# Designing a minibinder for a DUF1232 domain-containing protein

The target is a DUF1232 domain-containing protein from Myxococcota.

Target sequence: MTDLDDRCLDTFPEWLRSLASDATDLAGLLASPESPEATRRSLAGGLNYLFKSLDLIPDGIEDLGFLDDAFVLRVAASFAAAESPELRDQAPALARLARDAELIAELLGGDYARLKGYVRSLEKGAARGRTVDDILSDEQVRASFMHEITGWASSYTAPSFSRDAKNLIKLKSFLSAKLPA

Starting binder: NEEEEEDEEEMKEEEESFRELFKAYKKPLIEYAKEEGEDLEEVEEELEEEEKRDFKEIRRFMKRKIKRRRKARRA

Folding the sequences together gives this model.
Amino acid sequence: MTDLDDRCLDTFPEWLRSLASDATDLAGLLASPESPEATRRSLAGGLNYLFKSLDLIPDGIEDLGFLDDAFVLRVAASFAAAESPELRDQAPALARLARDAELIAELLGGDYARLKGYVRSLEKGAARGRTVDDILSDEQVRASFMHEITGWASSYTAPSFSRDAKNLIKLKSFLSAKLPA
Amino acid sequence: NEEEEEDEEEMKEEEESFRELFKAYKKPLIEYAKEEGEDLEEVEEELEEEEKRDFKEIRRFMKRKIKRRRKARRA
């Protein structure tokens, strides 16, 4: 078991525990009038993933079922932070989640570019009949989206994560198989 | 009705997605076990049991998700 494996196995349970508050914090930035459009677009894309029916990892798989959500939010945050360094400096949650993406890049290696491409594609996609464009342009759609994030966060229970290197192999294999080229 | 058909299709898609993913991770996981000096026959047996458990959990999770969604739609 490598040093990187130990860091991931120690860190990923924390990401699962914080997922609801992370989503809520990013939603607050999405709703803020001070957030630039490019930043809001990146955040909306990542948050919309919470509501997609076909995930990268099937819901209910023990140990792994919400790690894809945690990864997607962190990659989206890294885009938002790069697009608005000023907001990153003023928003500790954004800075933290963007920094967390560095560990994902180390773990995935060559597949990280594929994950970034997938997360970028979410900016042009839809979930539950709502596009990111709708969320950004329509106040009623945005208010409904924000309400659904709050509901999702209030019902979320962090799954356990077993400290087993085989879980990392399983995770990397799932992403390698599901991510688009 | 259309809502029930959509829910059943979602269930089938999740099940198919898992089967594809199991095929994808089996070989790398056996290779890891070989490098660690584990008994490969035992590892393969554990993988088969894990596949059965994960499939059951995916089905249970999806059934609860669909049941809650249908209840919310009727309210």
């Amino acid at each position: 078991m490598t040093d990187l494996d130990d860091r991931c196995l120690d860190t990923f349970p924390e990401w699962l525990r914080s997922l609801a508050s992370d989503a809520t914090d990013l939603a607050g930035l999405l709703a803020s009038p001070e957030s630039p459009e490019a930043t809001r677009r990146s955040l909306a894309g990542g948050l919309n993933y919470l509501f997609k029916s076909l995930d990268l990892i099937p819901d209910g798989i023990e140990d792994l079922g919400f790690l894809d959500d945690a990864f997607v939010l962190r990659v989206a945050a890294s885009f938002a932070a790069a697009e608005s360094p000023e907001l990153r400096d003023q928003a500790p949650a954004l800075a933290r989640l963007a920094r967390d993406a560095e560990l994902i890049a180390e773990l995935l290696g060559g597949d990280y570019a594929r994950l970034k491409g997938y997360v970028r594609s979410l900016e042009k996609g839809a979930a539950r009949g709502r596009t990111v464009d709708d969320i950004l342009s329509d106040e009623q759609v945005r208010a409904s989206f924000m309400h659904e994030i709050t509901g999702w966060a209030s019902s979320y229970t962090a799954p356990s994560f077993s400290r087993d290197a085989k879980n990392l192999i399983k995770l990397k294999s799932f992403l390698s198989a599901k991510l688009p080229a | 009705n259309e809502e029930e058909e959509e829910d059943e299709e979602e269930m089938k898609e999740e099940e198919e997605s898992f089967r594809e993913l199991f095929k994808a991770y089996k070989k790398p996981l056996i290779e890891y076990a070989k490098e660690e000096g584990e008994d490969l026959e035992e590892v393969e047996e554990e993988l088969e049991e894990e596949e059965k458990r994960d499939f059951k959990e995916i089905r249970r999770f999806m059934k609860r998700k669909i049941k809650r969604r249908r209840k919310a739609r009727r309210a």

All structures and binding effects described here are computed predictions, and none has been measured.

## 1. E50Q

The first candidate carries E50Q in the binder's second helix and ranks about level with the starting design, which remains the template. E50 forms a salt bridge with target K170, whereas the uncharged glutamine only grazes K170 and E62. Binder D54 also pairs with K170, which may explain why this charge is dispensable.

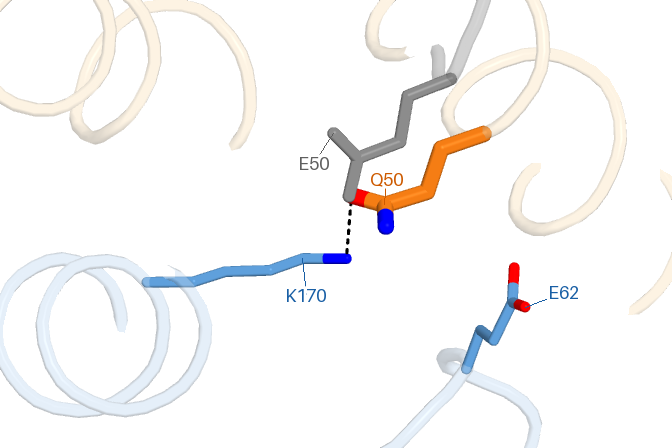
E50Q is shown near target E62 and K170, with the old side chain in gray, the new one in orange and target residues in blue. Here and below, any dashes link polar atoms that lie close in one sampled model; the discussion ignores those that don't recur across predictions.

## 2. L21Y and E38H

With L21Y in the first helix and E38H in the loop between the first two helices, predicted affinity decreases. L21 lies against target P58, F174 and K178, but the bulkier tyrosine keeps only F174. Histidine at 38 gives up the salt bridge to target K166 and finds no lasting partner. Either loss could be responsible, and neither mutation is kept.

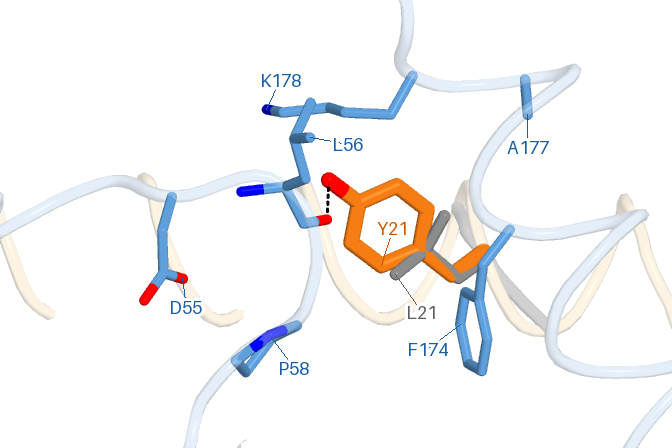
L21Y is shown with target D55, L56, P58, F174, A177 and K178.

## 3. E13R

E13R, in the first helix, leaves predicted affinity essentially unchanged. Both glutamate and arginine merely brush target L54. A side chain this peripheral can apparently reverse its charge without consequence. The template stays as it is.

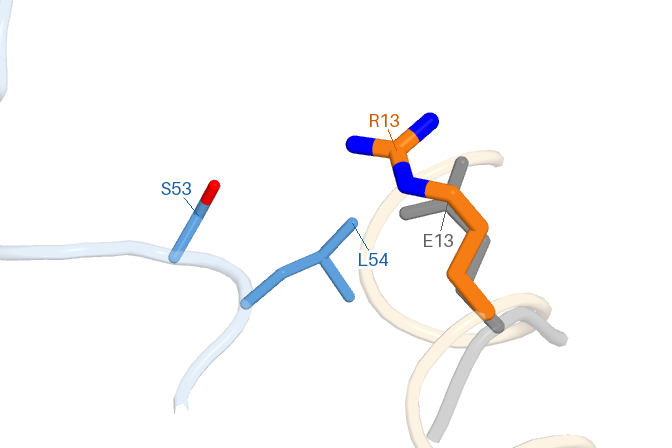
E13R is shown beside target S53 and L54.

## 4. F61Q

Placing F61Q in the second helix is expected neither to help nor to hurt, and it is not adopted. The phenylalanine rests on target D59 and G60, while glutamine hardly reaches G60. Binder I58 now packs against that glycine, so a neighbor may be making up for the missing ring.

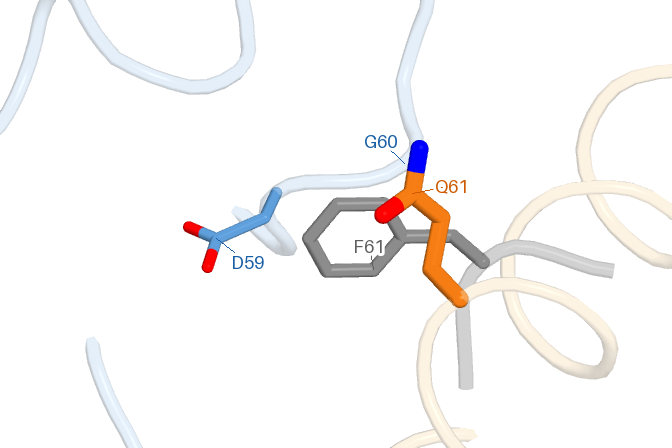
F61Q is shown with target D59 and G60.

## 5. Y32N and D54E

This candidate combines Y32N in the first helix with D54E in the second, and it ranks lower than the template. Y32 covers target K166 and I169, but the short, polar asparagine holds neither. E54 keeps the salt bridge to target K170 and adds a hydrogen bond to the backbone of target E62, although this brings like charges close together.

The surroundings of target K166 also change: binder L29 and E38 lose hold of it, and binder E50 pairs with it instead. Losing the tyrosine is a plausible cause of the decline, but this pair alone cannot establish that. Both mutations are dropped.

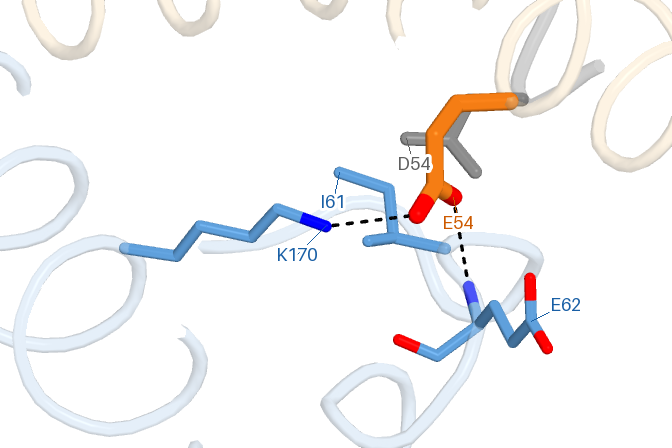
D54E is shown with target I61, E62 and K170.

## 6. F61Y

The candidate with F61Y is about as likely to bind as the template, by the model. Tyrosine lies on target D59 and G60 just as phenylalanine does, and its hydroxyl adds no evident interaction. The template keeps F61.

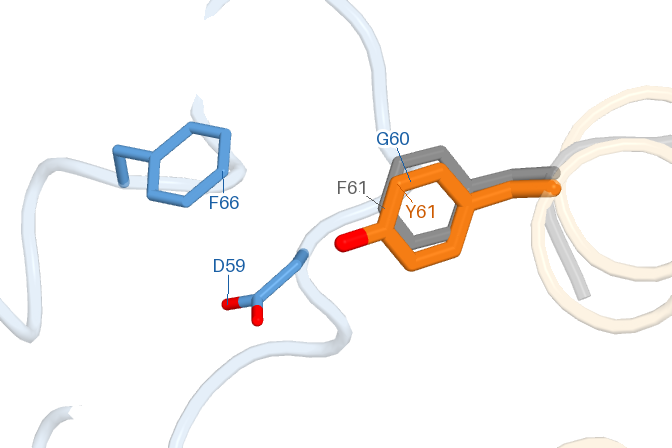
F61Y is shown with target D59, G60 and F66.

## 7. L29D

L29D, in the first helix, is expected to hurt greatly and is discarded. Leucine packs against target K166, and with aspartate the model cannot place the binder reliably.

An acid beside a lysine may look attractive, but lysine has a long hydrocarbon stem below its charged tip. Leucine probably covers that stem, where a short carboxylate would shed water without necessarily reaching the charge. Aspartate also favors helices less than leucine does.

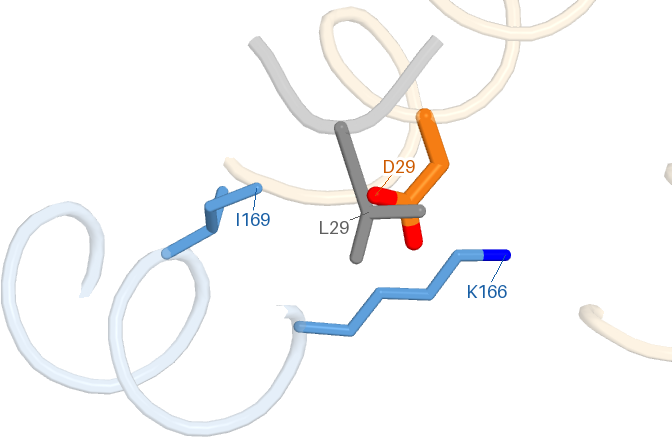
L29D is shown with target K166 and I169.

## 8. E38D and I58E

Pairing E38D in the loop with I58E in the second helix lowers predicted affinity, so the template is unchanged. Aspartate preserves the charge at 38 but makes no stable contact, suggesting that it is too short to reach target K166.

At binder position 58, isoleucine packs on target I61. Glutamate instead lies on target P58 and hydrogen-bonds to the backbone of G60. It also brings negative charge to an already acidic target loop. The two effects cannot be separated here.

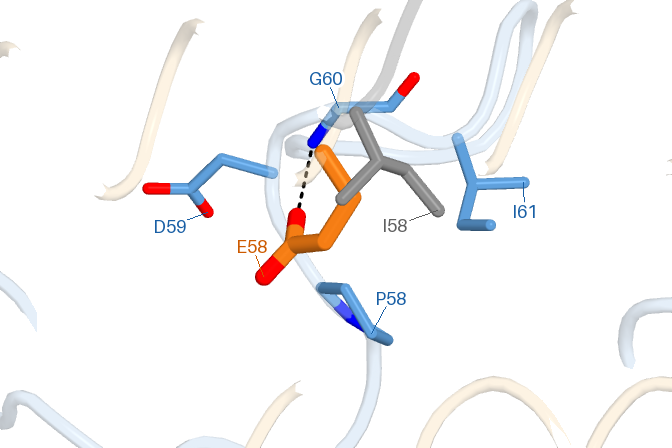
I58E is shown with target P58, D59, G60 and I61.

## 9. D54E

On its own, D54E ranks much like the template and is not retained. The longer side chain trades the salt bridge with target K170 for packing on target I61 and E62 and a hydrogen bond to the E62 backbone. Those gains may be offset by the lost bridge and the nearby charge of E62. This neutral result points to Y32N as the likelier liability in candidate 5.

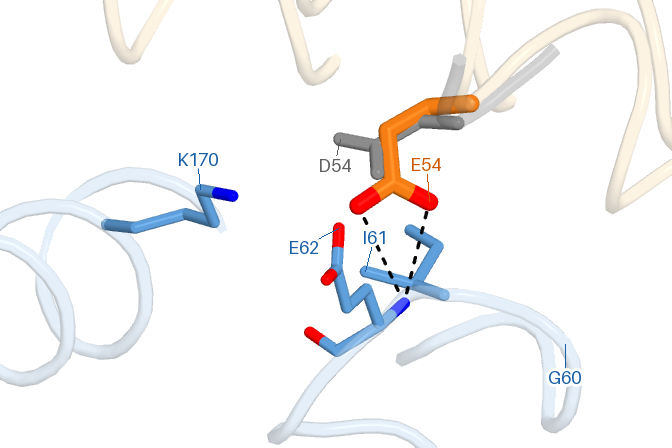
D54E is shown with target G60, I61, E62 and K170.

## 10. E14L and A24K

Two mutations in the first helix, E14L and A24K, make the binder far less likely to bind, by the model. In the template, E14 packs on target P58, and A24 lightly touches target S173 and A177. The candidate has no dependable docked structure, so contacts cannot explain the drop. Lysine might crowd a space suited to alanine, or leucine might be a poor substitute for glutamate. Neither is carried forward.

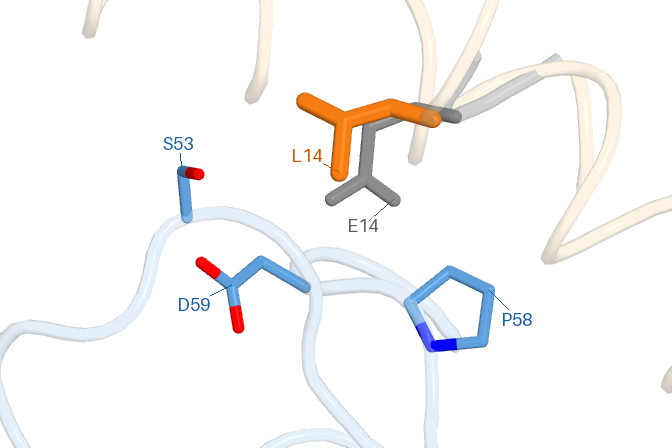
E14L is shown with target S53, P58 and D59, with the variant laid onto the earlier design's pose.

## 11. Y25L and F61L

Y25L in the first helix and F61L in the second together produce no clear change in predicted affinity. L25 retains the tyrosine's packing on target K170 and F174, while L61 keeps target D59 but lets go of G60. Nearby, binder D54 takes over from binder I58 in touching target I61. Nonpolar surface seems sufficient at 25 and 61, even without a ring. The template stays the same.

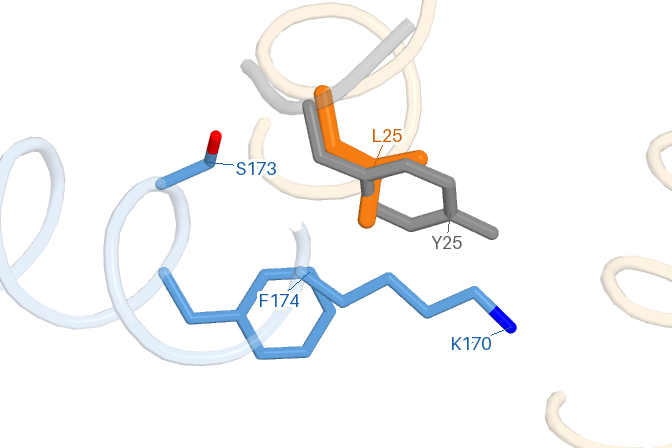
Y25L is shown with target K170, S173 and F174.

## 12. Y32T

With Y32T, predicted affinity decreases sharply, and the mutation is rejected. The tyrosine's packing on target K166 and I169 gives way to a complex that the model cannot settle on. Threonine is probably too small to span the lysine stem and the isoleucine, and its branching near the backbone is less suited to a helix. This single mutation isolates the importance of position 32.

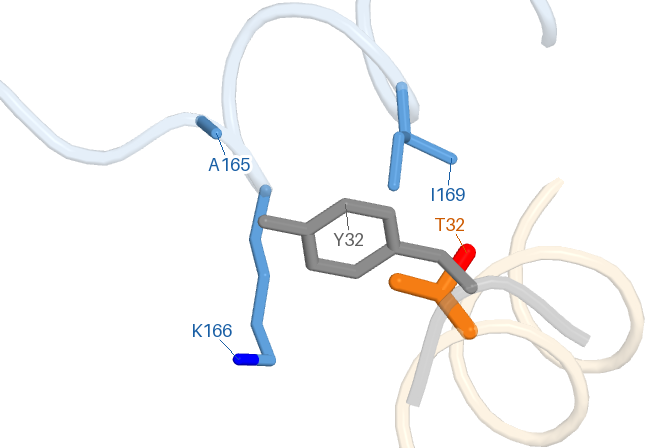
Y32T is shown with target A165, K166 and I169.

## 13. E13D and Y32L

The candidate bearing E13D and Y32L ranks lower, and the template is retained. Its binding arrangement is uncertain, so new contacts cannot be assigned. E13 only skims target L54 and has tolerated arginine, which casts more suspicion on Y32L, though aspartate could weaken the helix. Taken with asparagine and threonine, leucine suggests that covering target K166 and I169 takes a broad side chain, and that hydrophobicity alone is not enough.

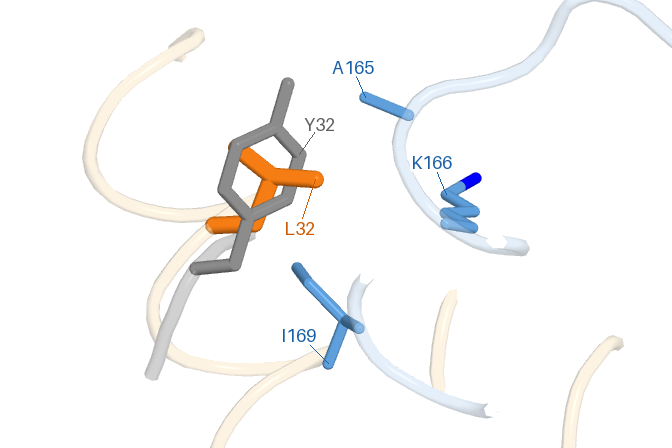
Y32L is shown with target A165, K166 and I169.

## 14. I58M

I58M, in the second helix, brings a large increase in predicted affinity, and this candidate becomes the template. Isoleucine packs on target I61, yet methionine makes only glancing contact with target P58 and D59, so its own contacts do not explain the gain.

The new packing appears in the first helix, where binder F22 meets target K170 and F174, and binder Y25 reaches target I169. One inference is that flexible, unbranched methionine lets the binder seat more closely against the target helix. A mutation can matter through contacts made elsewhere.

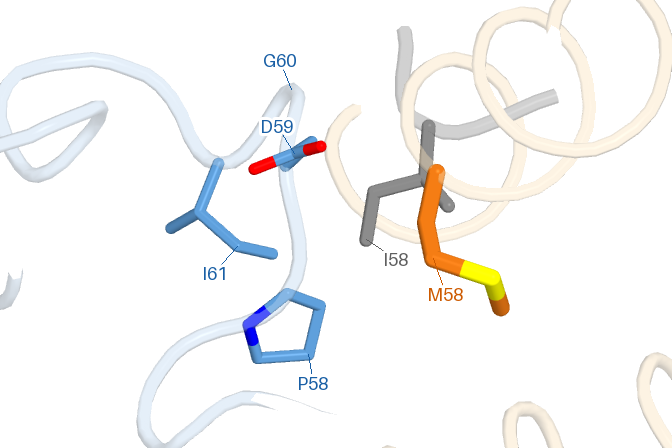
I58M is shown with target P58, D59, G60 and I61.

## 15. E38Q

Introducing E38Q makes the candidate rank far below the new template, so E38 stays. Glutamine is nearly the size of glutamate but has no charge, and the salt bridge to target K166 disappears. Binder L29 picks up target I169 and K170, while the recently gained contacts of binder F22 and Y25 are lost.

Histidine, aspartate and glutamine all fail to hold K166. Together they suggest that position 38 needs both negative charge and sufficient reach.

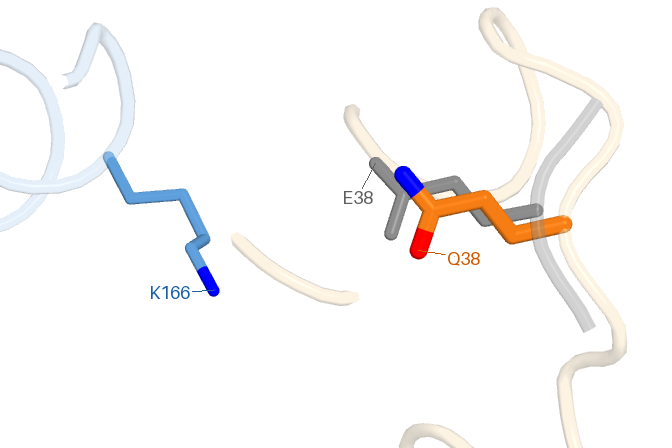
E38Q is shown with target K166.

## 16. S17G and F22L

Combining S17G and F22L in the first helix is expected to hurt substantially, and neither is kept. Glycine removes the serine's hydrogen bond to target K178 and may loosen the helix. Leucine does not maintain the phenylalanine's packing on target K170 and F174. Binder Y25 also leaves target I169, and binder D54 loses its salt bridge to K170. The disruption is broad, and the share of each mutation is unknown.

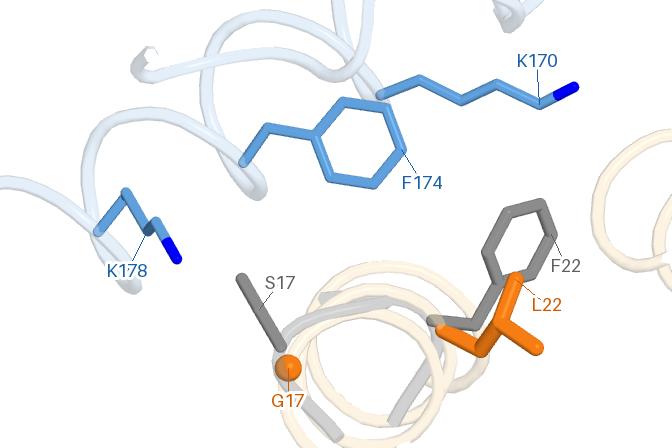
F22L and S17G are shown with target K170, F174 and K178.

## 17. L21Q and E57G

With L21Q in the first helix and E57G in the second, predicted affinity increases, and both mutations enter the template. L21 packs on target P58 and F174. Glutamine keeps F174, adds A177, and hydrogen-bonds to the backbones of target L56 and F174. Its slim chain and amide tip seem to suit a site offering both nonpolar surface and free backbone groups, bonds that tyrosine did not make in candidate 2.

G57 loses most of the glutamate's contact with target G60, but it also removes a negative charge near the acidic loop. Elsewhere, binder S17, F18 and P28 gain packing on target K178, F174 and I169 respectively, while binder F22 releases K170. Neither mutation is tested alone, so the credit belongs to the pair.

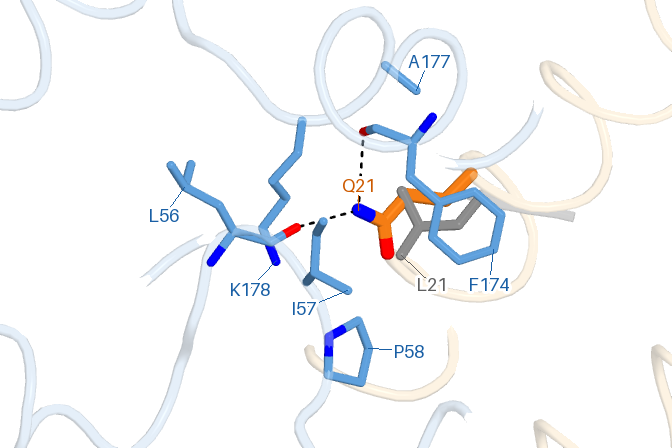
L21Q is shown with target L56, I57, P58, F174, A177 and K178.

## The resulting design

The best design carries L21Q, E57G and I58M. It ranks far higher than the starting binder, and its interface is predicted with confidence.

Final binder: NEEEEEDEEEMKEEEESFREQFKAYKKPLIEYAKEEGEDLEEVEEELEEEEKRDFKGMRRFMKRKIKRRRKARRA

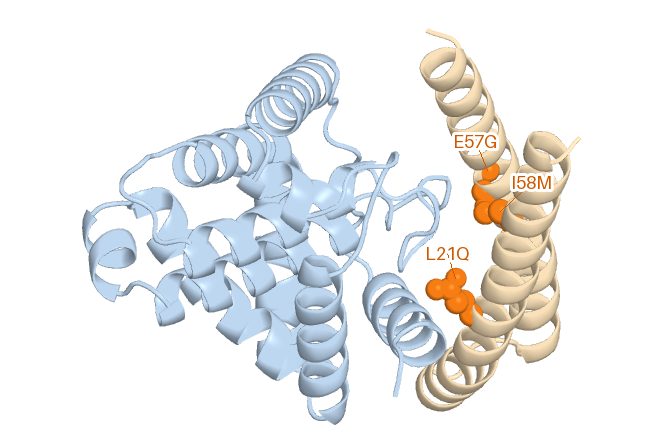
The whole final complex is shown with the target in pale blue, the binder in pale orange and the side chains that differ from the start as orange spheres.

## What the target wants from a binder

The predictions favor a binder that spans the target's helical face from A165 to K178 and its loop from K52 to E62. The clearest demands surround target K166 and I169: a nonpolar leucine at binder position 29, a broad ring at 32, and a full-length glutamate at 38 to pair with the lysine.

Around target F174, the favored design uses nonpolar side chains at binder positions 18, 22 and 25, with glutamine at 21 bonding to the backbone and serine at 17 bonding to target K178. Binder E50 and D54 pair with target K170, although either bridge alone appears expendable.

Along the target loop, methionine is favored at binder position 58, while position 61 accepts several side chains and 13 tolerates a charge reversal. Binder E10 and K65 add polar contacts with this loop but are untested.

The predictions argue against aspartate at binder position 29, smaller side chains at 32, and a shorter or neutral residue at 38. The pairs E14L with A24K and S17G with F22L are also disfavored, though the blame within each remains unresolved.